# Editing a nanobody against 3-demethylubiquinone-9 3-methyltransferase

Target sequence: MDSARVHNFTFNEAISFMVHCEMQEEIDYYWGKLSADPKAEQCGWLKDKYGLSWQIVPTVMEEMLRDRDKKRLARVTEAFLKMKKFDIEVLKKAYKGESGA

Starting nanobody (VHH): QVQLVESGGGLVQAGDSLTLSCAASGRGISYLGMGWFRQHPGKEREFVASISARSGITYYADSVKGRFTISRDDVKNMVYLQMNSLKPEDTAVYYCAAPPEWLSVTDRENYLYWGQGTQVTVSS

Backbone model:
């Protein structure tokens, strides 16, 4: 009998850690250290080598999303839906309306 | 761009069941929360049910709790609302909608993307 059998379950996204970053360098640092599955990278999410999910999120984006200006909220949302790792400067440009439409 | 299309509405009798579907499309759609709202004639849209993105946490209005079930299938990009034990009070236009992940999924003002709506009519 194999008492060291691997369980037939994995972590899912109902269990995740969130890291709030003020600067791009912090985002880049955690992303580079933690991400182990390129297919799991989307919208600030990553999966580490243990299969645990993480969200690496800039504090400035959380502030932007609380703005009730629907146009700005929509621009920021459209920007982050295209991202894997968050890019603070791209998010700021979208918020201000500087995306070069 | 994110687009939402509802289907499955119709005329049913009180006590019947009905499943609404929402076909979602667009980049990153599985990273948005999803919700159902309904609009009674002459009233504002009201929250019915929502489900968070990756975590899959569900929320229900008190008036539908125990009767309605929201679910999502991120492989097919579908969101469902199973409506059981329907009452005439459930008669409304039902809307599928989506907010950004990090905002409350129960607050209508956080919802950016809306479908065109599907009519549900429950006769007594």
């Amino acid at each position: 009998m194999d008492s060291a059998r691997v369980h037939n379950f994995t972590f899912n996204e109902a269990i995740s850690f969130m890291v709030h970053c003020e600067m791009q360098e912090e985002i880049d640092y955690y992303w580079g250290k933690l991400s182990a599955d390129p297919k799991a990278e989307q919208c600030g999410w990553l999966k580490d080598k243990y299969g645990l999910s993480w969200q690496i999120v800039p504090t400035v984006m959380e502030e932007m999303l609380r703005d009730r200006d629907k146009k700005r909220l929509a621009r920021v949302t459209e920007a982050f839906l295209k991202m894997k790792k968050f890019d603070i400067e791209v998010l700021k440009k979208a918020y201000k309306g500087e995306s070069g439409a | 761009q994110v687009q939402l299309v509802e289907s499955g509405g119709g005329l049913v009798q009180a006590g019947d069941s009905l499943t609404l579907s929402c076909a979602a499309s667009g980049r990153g759609i599985s990273y948005l929360g999803m919700g159902w709202f309904r609009q009674h004639p002459g009233k504002e849209r009201e929250f019915v049910a929502s489900i968070s993105a990756r975590s899959g946490i569900t929320y229900y209005a008190d008036s539908v709790k125990g009767r309605f079930t929201i679910s999502r299938d991120d492989v097919k990009n579908m969101v469902y609302l199973q409506m059981n034990s329907l009452k005439p009070e459930d008669t409304a236009v039902y809307y599928c909608a989506a907010p950004p992940e990090w905002l409350s999924v129960t607050d209508r003002e956080n919802y950016l993307y809306w479908g065109q709506g599907t009519q549900v009519t429950v006769s007594s």

The target is 3-demethylubiquinone-9 3-methyltransferase, or possibly one domain of it. The nanobody's CDR3 lies against a largely hydrophobic helical surface that includes target Met61, Leu65, Leu73 and Phe80. CDR1 meets target Gln42, Cys43, Trp45, Leu81 and Lys82, while CDR2 reaches Glu13 and Trp45.

All structures and binding outcomes here are computed, and none has been measured. Residues are numbered sequentially along each chain, without an antibody numbering scheme. Every edit is to the binder, and each design is compared with the baseline, the best design so far.

## Design 1: p.Glu101Met

Glu101 in CDR3 only grazes target Gln55. Replacing it with methionine brings a predicted gain and sets a new baseline.

Met101 nestles against target Met61, Leu65, Val76 and Phe80, and its backbone forms a hydrogen bond with Thr77. A flexible, nonpolar side chain probably suits this greasy patch better than a carboxylate, even though neighboring Trp102 gives up its hydrogen bond to target Gln55.

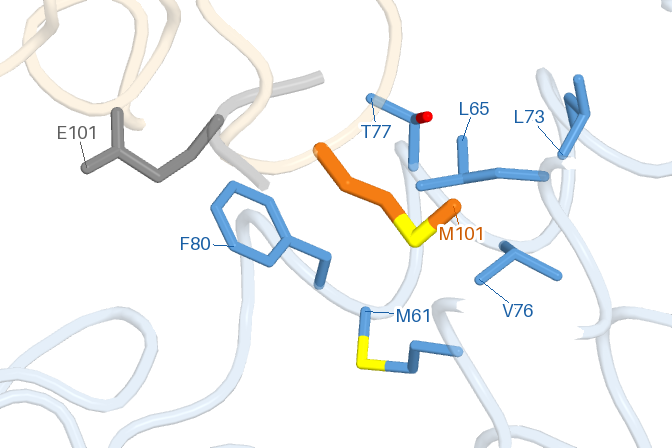
p.Glu101Met near target Met61, Leu65, Val76 and Phe80, with the old side chain gray (overlaid on the new pose), the new one orange and target residues blue. Throughout, dashed lines are the polar contacts of just the one model drawn; the text follows the consensus of the predictions, so the two can differ.

## Design 2: p.Met101Tyr/p.Trp102Met

Met101 occupies that patch, while Trp102 lies against target Met18, Val57, Met61 and Glu62. The pair of edits underperforms in silico.

Tyr101 keeps only Leu65, and Met102 meets target Trp45 in place of the tryptophan's partners. Reduced hydrophobic coverage is a plausible cause, though the edits' effects cannot be separated.

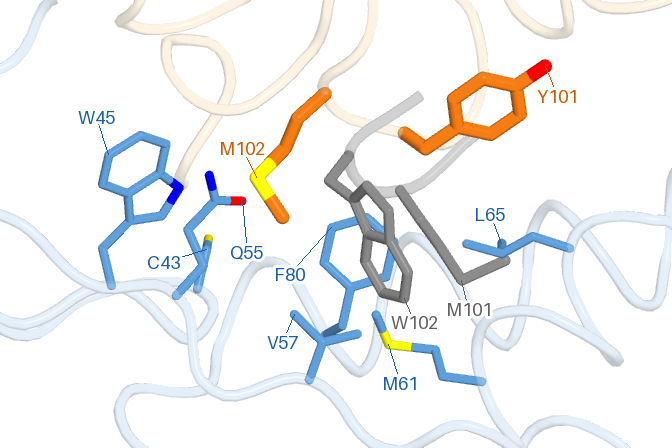
p.Met101Tyr/p.Trp102Met with target residues including Trp45, Val57, Met61 and Leu65.

## Design 3: p.Leu103Ile

Leu103 in CDR3 rests on target Leu65. Swapping it for its isomer is predicted to impair binding.

Ile103 makes no lasting target contact. Isoleucine is similarly hydrophobic but branches closer to the backbone, so shape probably matters here.

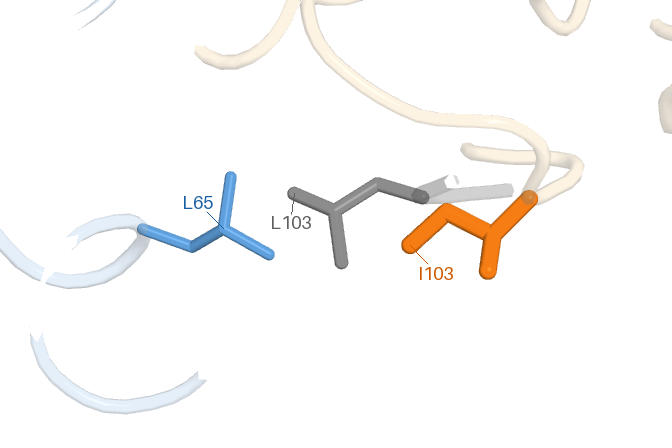
p.Leu103Ile beside target Leu65.

## Design 4: p.Trp102Leu

This time Trp102, which spans target Met18, Val57, Met61 and Glu62, changes alone. The calculation disfavors leucine.

Leu102 retains just Val57, and Met101 loses its hydrogen bond to target Thr77. The broad indole ring seems to cover a surface that a smaller side chain cannot.

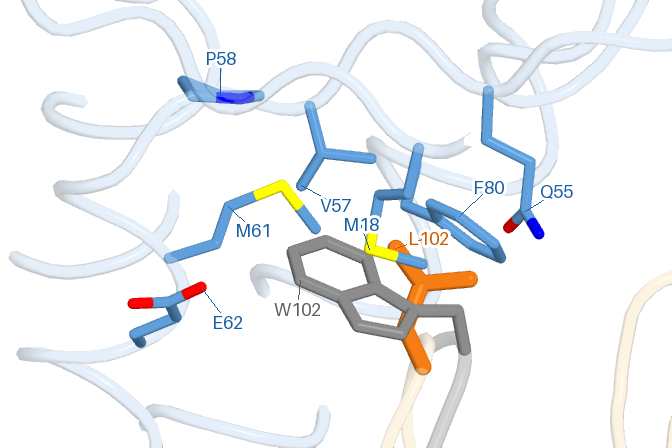
p.Trp102Leu with target residues including Met18, Val57, Met61 and Glu62.

## Design 5: p.Tyr31Asp/p.Pro100Leu

Tyr31 in CDR1 contacts target Gln42, Cys43, Trp45 and Phe80, and Pro100 in CDR3 contacts Leu65 and Leu73. Changing both gives a large predicted loss.

The complex cannot be modelled reliably, so the new contacts are unknown. Trading an aromatic ring for a charge could be costly, as could removing proline's backbone constraint.

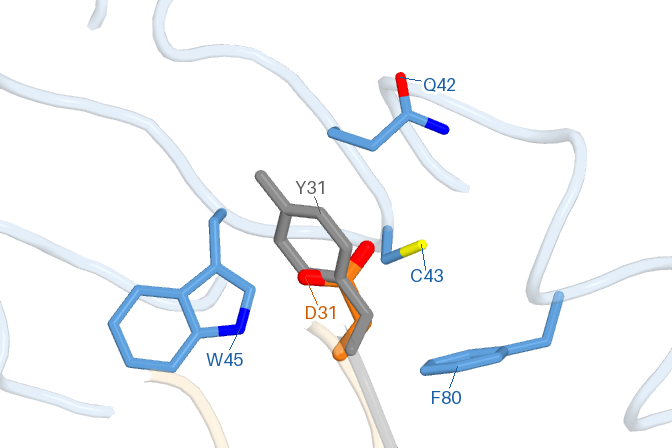
p.Tyr31Asp, laid onto the earlier design's pose, near target Gln42, Cys43, Trp45 and Phe80.

## Design 6: p.Arg27Trp

Arg27 in CDR1 lies alongside target Lys82. Tryptophan here is expected to reduce affinity sharply.

Trp27 contacts target Leu81 instead. Over in CDR3, Asp107 gains a salt bridge to target Arg68, but Met101 loses its bond to Thr77. The bulky ring may shift how the binder sits, although these contacts hardly explain so large an effect.

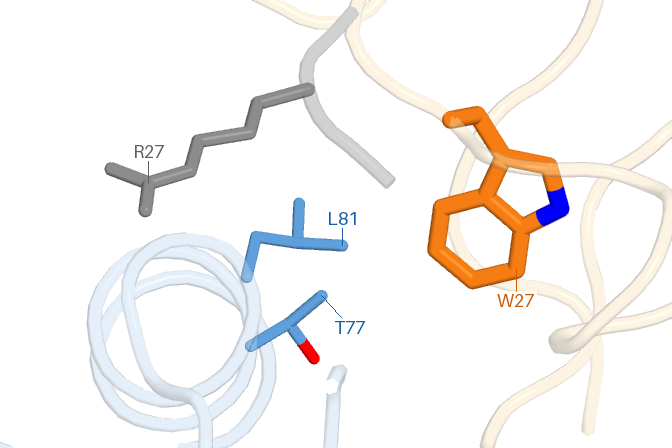
p.Arg27Trp near target Thr77 and Leu81, with the old binder laid onto the new pose.

## Design 7: p.Tyr111Pro

Tyr111 in CDR3 just brushes target Lys70. Proline in its place is strongly disfavored by the calculation.

The Pro111 backbone forms a hydrogen bond with Lys70, and Asn110 gains bonds to target Asp67 and Lys70. However, Met101 loses target Met61 and its Thr77 bond, and Leu103 leaves Leu65. Proline may reshape the loop, adding peripheral polar contacts at the expense of the hydrophobic center.

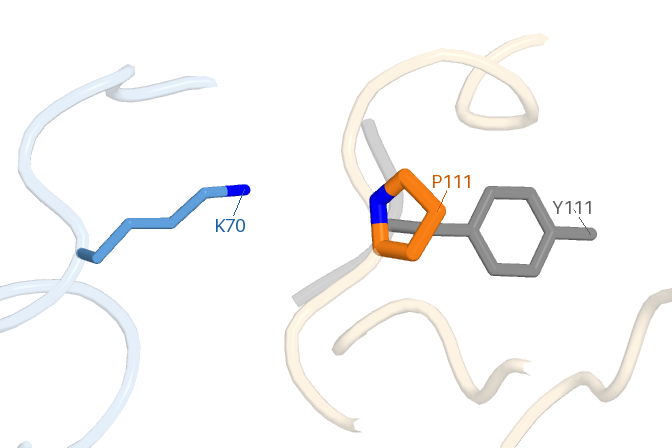
p.Tyr111Pro beside target Lys70.

## Design 8: p.Leu32Val

Leu32 in CDR1 leans on target Leu81. Shortening it to valine is predicted to impair binding.

Val32 touches both Phe80 and Leu81, but Ser55 loses its hydrogen bond to the target Glu13 backbone, and Tyr113 no longer rests on Thr77. The shorter side chain may slightly reposition the binder, so an added local contact need not help overall.

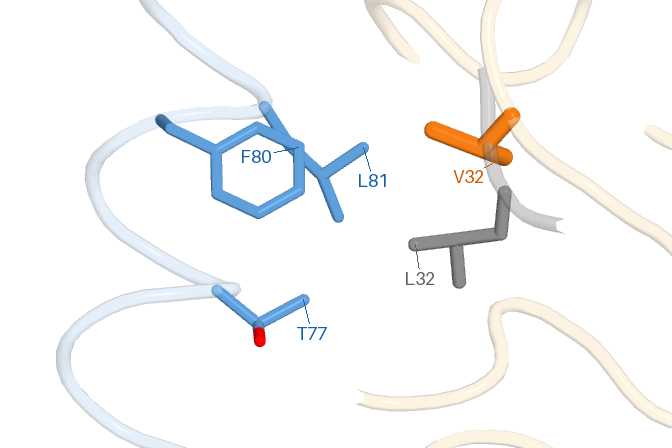
p.Leu32Val with target Thr77, Phe80 and Leu81.

## Design 9: p.Pro100Ile

Pro100 sits against target Leu65 and Leu73. With isoleucine there, the design underperforms in silico.

Ile100 keeps both partners, but Leu65 now touches binder Trp102 in place of Met101. Proline's value may lie in holding the loop so that its neighbors fit well.

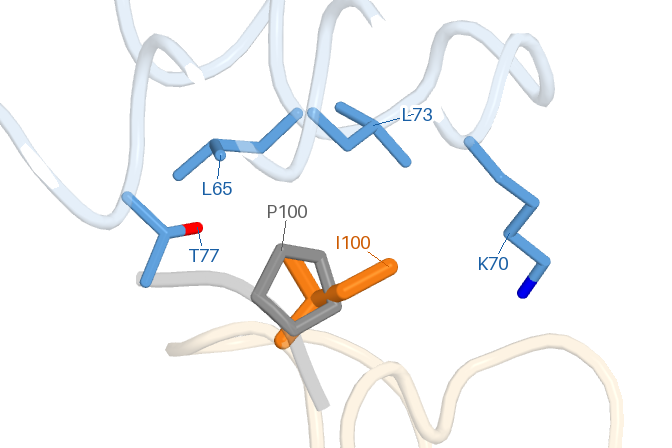
p.Pro100Ile with target Leu65, Lys70, Leu73 and Thr77.

## Design 10: p.Ile29Val/p.Ser52Ala

Neither Ile29 in CDR1 nor Ser52 in CDR2 touches the target consistently. Together the edits are expected to enhance affinity, and both join Met101 in the baseline.

Val29 only skims target Leu81, Ala52 stays out of contact, and Ser55 loses its bond to the target Glu13 backbone. The contacts do not explain the result, and neither edit can be credited alone.

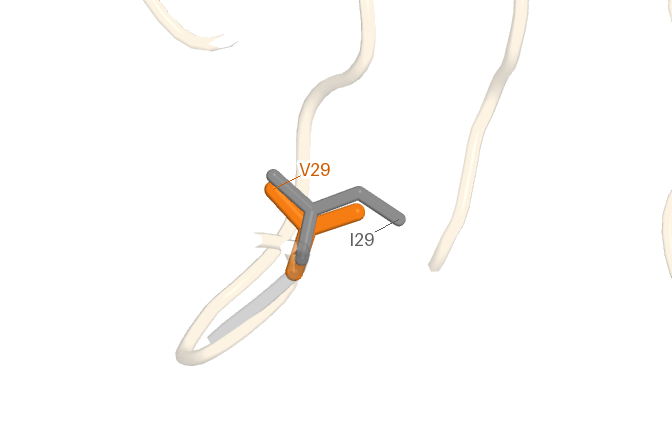
p.Ile29Val, with no target residue close enough to draw.

## Design 11: p.Leu103Ile/p.Tyr111Phe

Leu103 contacts target Leu65, and in this baseline the Tyr111 backbone forms a hydrogen bond with target Lys70. Editing both produces a steep predicted loss.

Ile103 again misses Leu65, Phe111 retains only a glancing contact with Lys70, and Trp102 loses target Phe80. Isoleucine was already disfavored alone, so it probably contributes, while the share due to phenylalanine is uncertain.

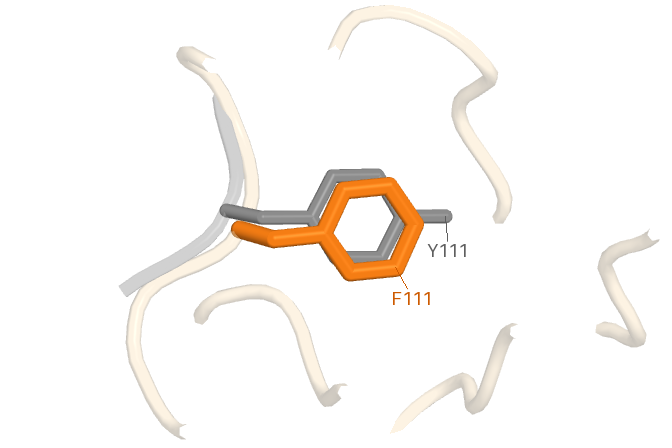
p.Tyr111Phe, with no target residue near enough to show.

## Design 12: p.Tyr31Ala

Tyr31 lies across target Gln42, Cys43 and Trp45. Trimming it to alanine is disfavored by the calculation.

Ala31 keeps Gln42 and Cys43 but cannot reach Trp45. Binder Ser30 and Arg54 gain hydrogen bonds, yet Pro100 loses target Leu73 and Met101 loses Met61 and Leu65. The ring probably both engages Trp45 and helps seat the binder.

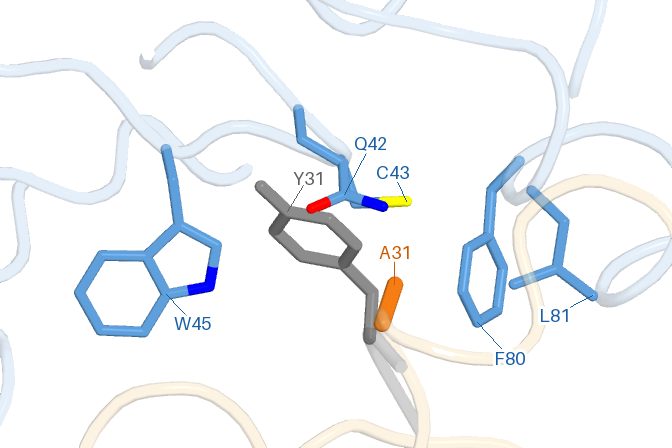
p.Tyr31Ala with target residues including Gln42, Cys43 and Trp45.

## Design 13: p.Gly28Asn

Gly28 in CDR1 makes only marginal contact with target Leu81. Asparagine outperforms it in silico and is carried into the baseline.

Asn28 fits against target Gln42, Cys43 and Leu81, forming hydrogen bonds with Gln42 and the Leu81 backbone. Its small amide appears to fill unused space and find polar partners without displacing other contacts.

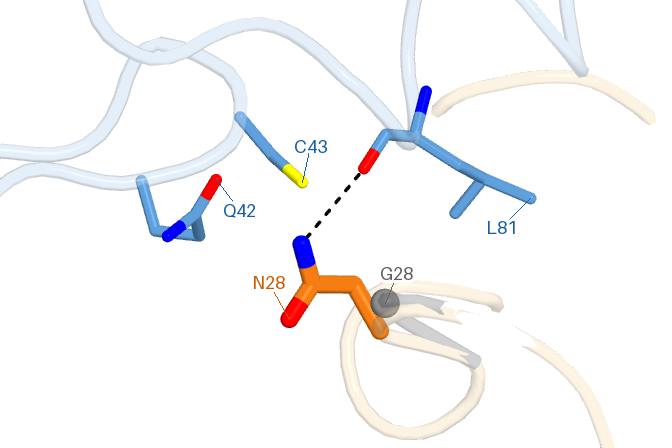
p.Gly28Asn with target Gln42, Cys43 and Leu81.

## Design 14: p.Trp102Leu

In the updated baseline, Trp102 touches target Met18, Val57, Met61, Glu62, Leu65 and Phe80. Leucine is again expected to reduce affinity.

Leu102 contacts only Leu65 and Arg66. Pro100 also loses target Leu73, and Met101 its Thr77 bond. Seeing this in both backgrounds supports the idea that tryptophan anchors CDR3.

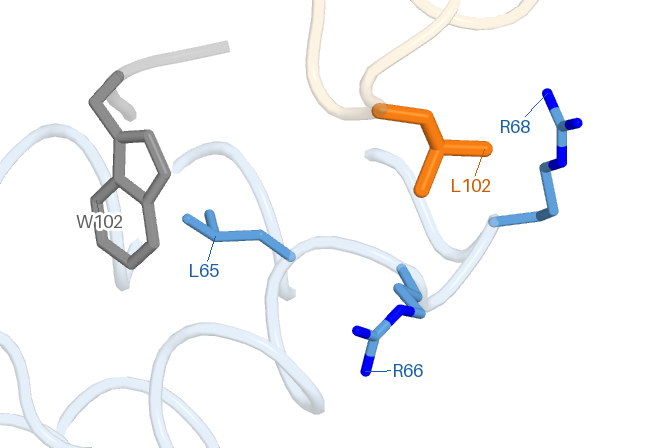
p.Trp102Leu near target Leu65, Arg66 and Arg68, with the old binder laid onto the new pose.

## Design 15: p.Ser55Ile

Ser55 in CDR2 lightly touches target Glu13 and Ala14. Isoleucine is predicted to impair binding severely.

No dependable placement of the binder emerges, so contacts offer no explanation. A branched, nonpolar side chain may crowd this target loop or distort CDR2.

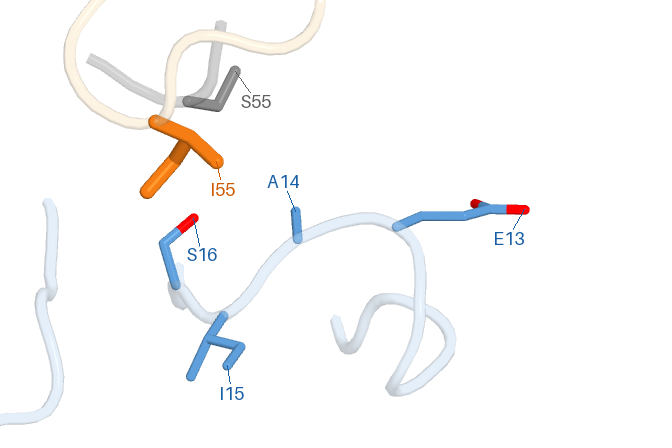
p.Ser55Ile with target Glu13, Ala14, Ile15 and Ser16.

## Design 16: p.Tyr31Leu

Tyr31 still contacts target Gln42, Cys43 and Trp45. Substituting leucine leads to a large predicted loss.

Like alanine, Leu31 keeps Gln42 and Cys43 but misses Trp45. Hydrophobicity alone seems unable to replace the flat aromatic ring, though the contacts do not show why leucine's penalty is so heavy.

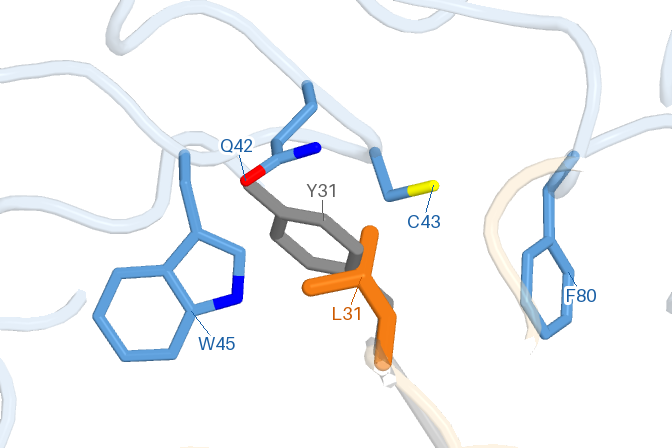
p.Tyr31Leu with target Gln42, Cys43, Trp45 and Phe80.

## The final design

The best overall is design 13, which carries p.Gly28Asn/p.Ile29Val/p.Ser52Ala/p.Glu101Met. It far outperforms the starting nanobody in silico, and its interface is predicted with confidence.

Final sequence: QVQLVESGGGLVQAGDSLTLSCAASGRNVSYLGMGWFRQHPGKEREFVASIAARSGITYYADSVKGRFTISRDDVKNMVYLQMNSLKPEDTAVYYCAAPPMWLSVTDRENYLYWGQGTQVTVSS

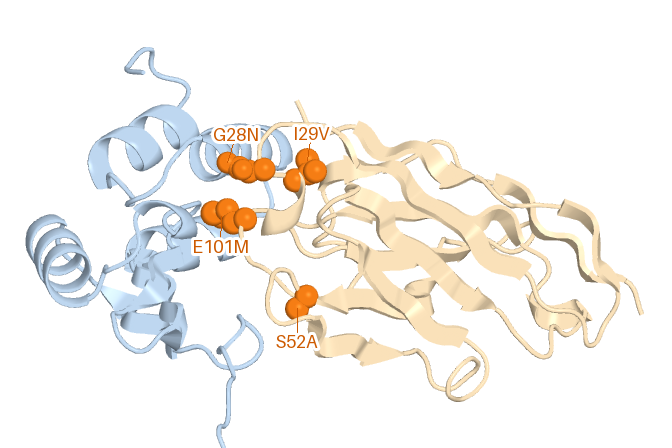
The whole final complex, with the target pale blue, the binder pale orange and side chains that differ from the start as orange spheres.

## What this target wants from a binder

The predictions favor a closely fitted, hydrophobic CDR3 against target Met61, Leu65, Leu73 and Phe80. That means rigid proline at binder position 100, flexible methionine at 101, broad tryptophan at 102 and leucine at 103. The backbone hydrogen bond from Met101 to target Thr77 is worth watching, since every design that loses it underperforms. Binder Asn110, Leu112 and Tyr113 add contacts around this center, but their alternatives are untested.

In CDR1, the calculation favors a small amide at 28 to bond with target Gln42 and the Leu81 backbone, and tyrosine at 31 to reach Trp45. It also prefers keeping Arg27, Leu32 and, elsewhere, Ser55 and Tyr111. Val29 and Ala52 are supported only as a pair.

The predictions argue against shrinking the aromatic residues at 31 and 102, placing isoleucine at 55, 100 or 103, and introducing tryptophan at 27 or proline at 111. New contacts at the rim are not favored when they come at the cost of CDR3's hydrophobic fit.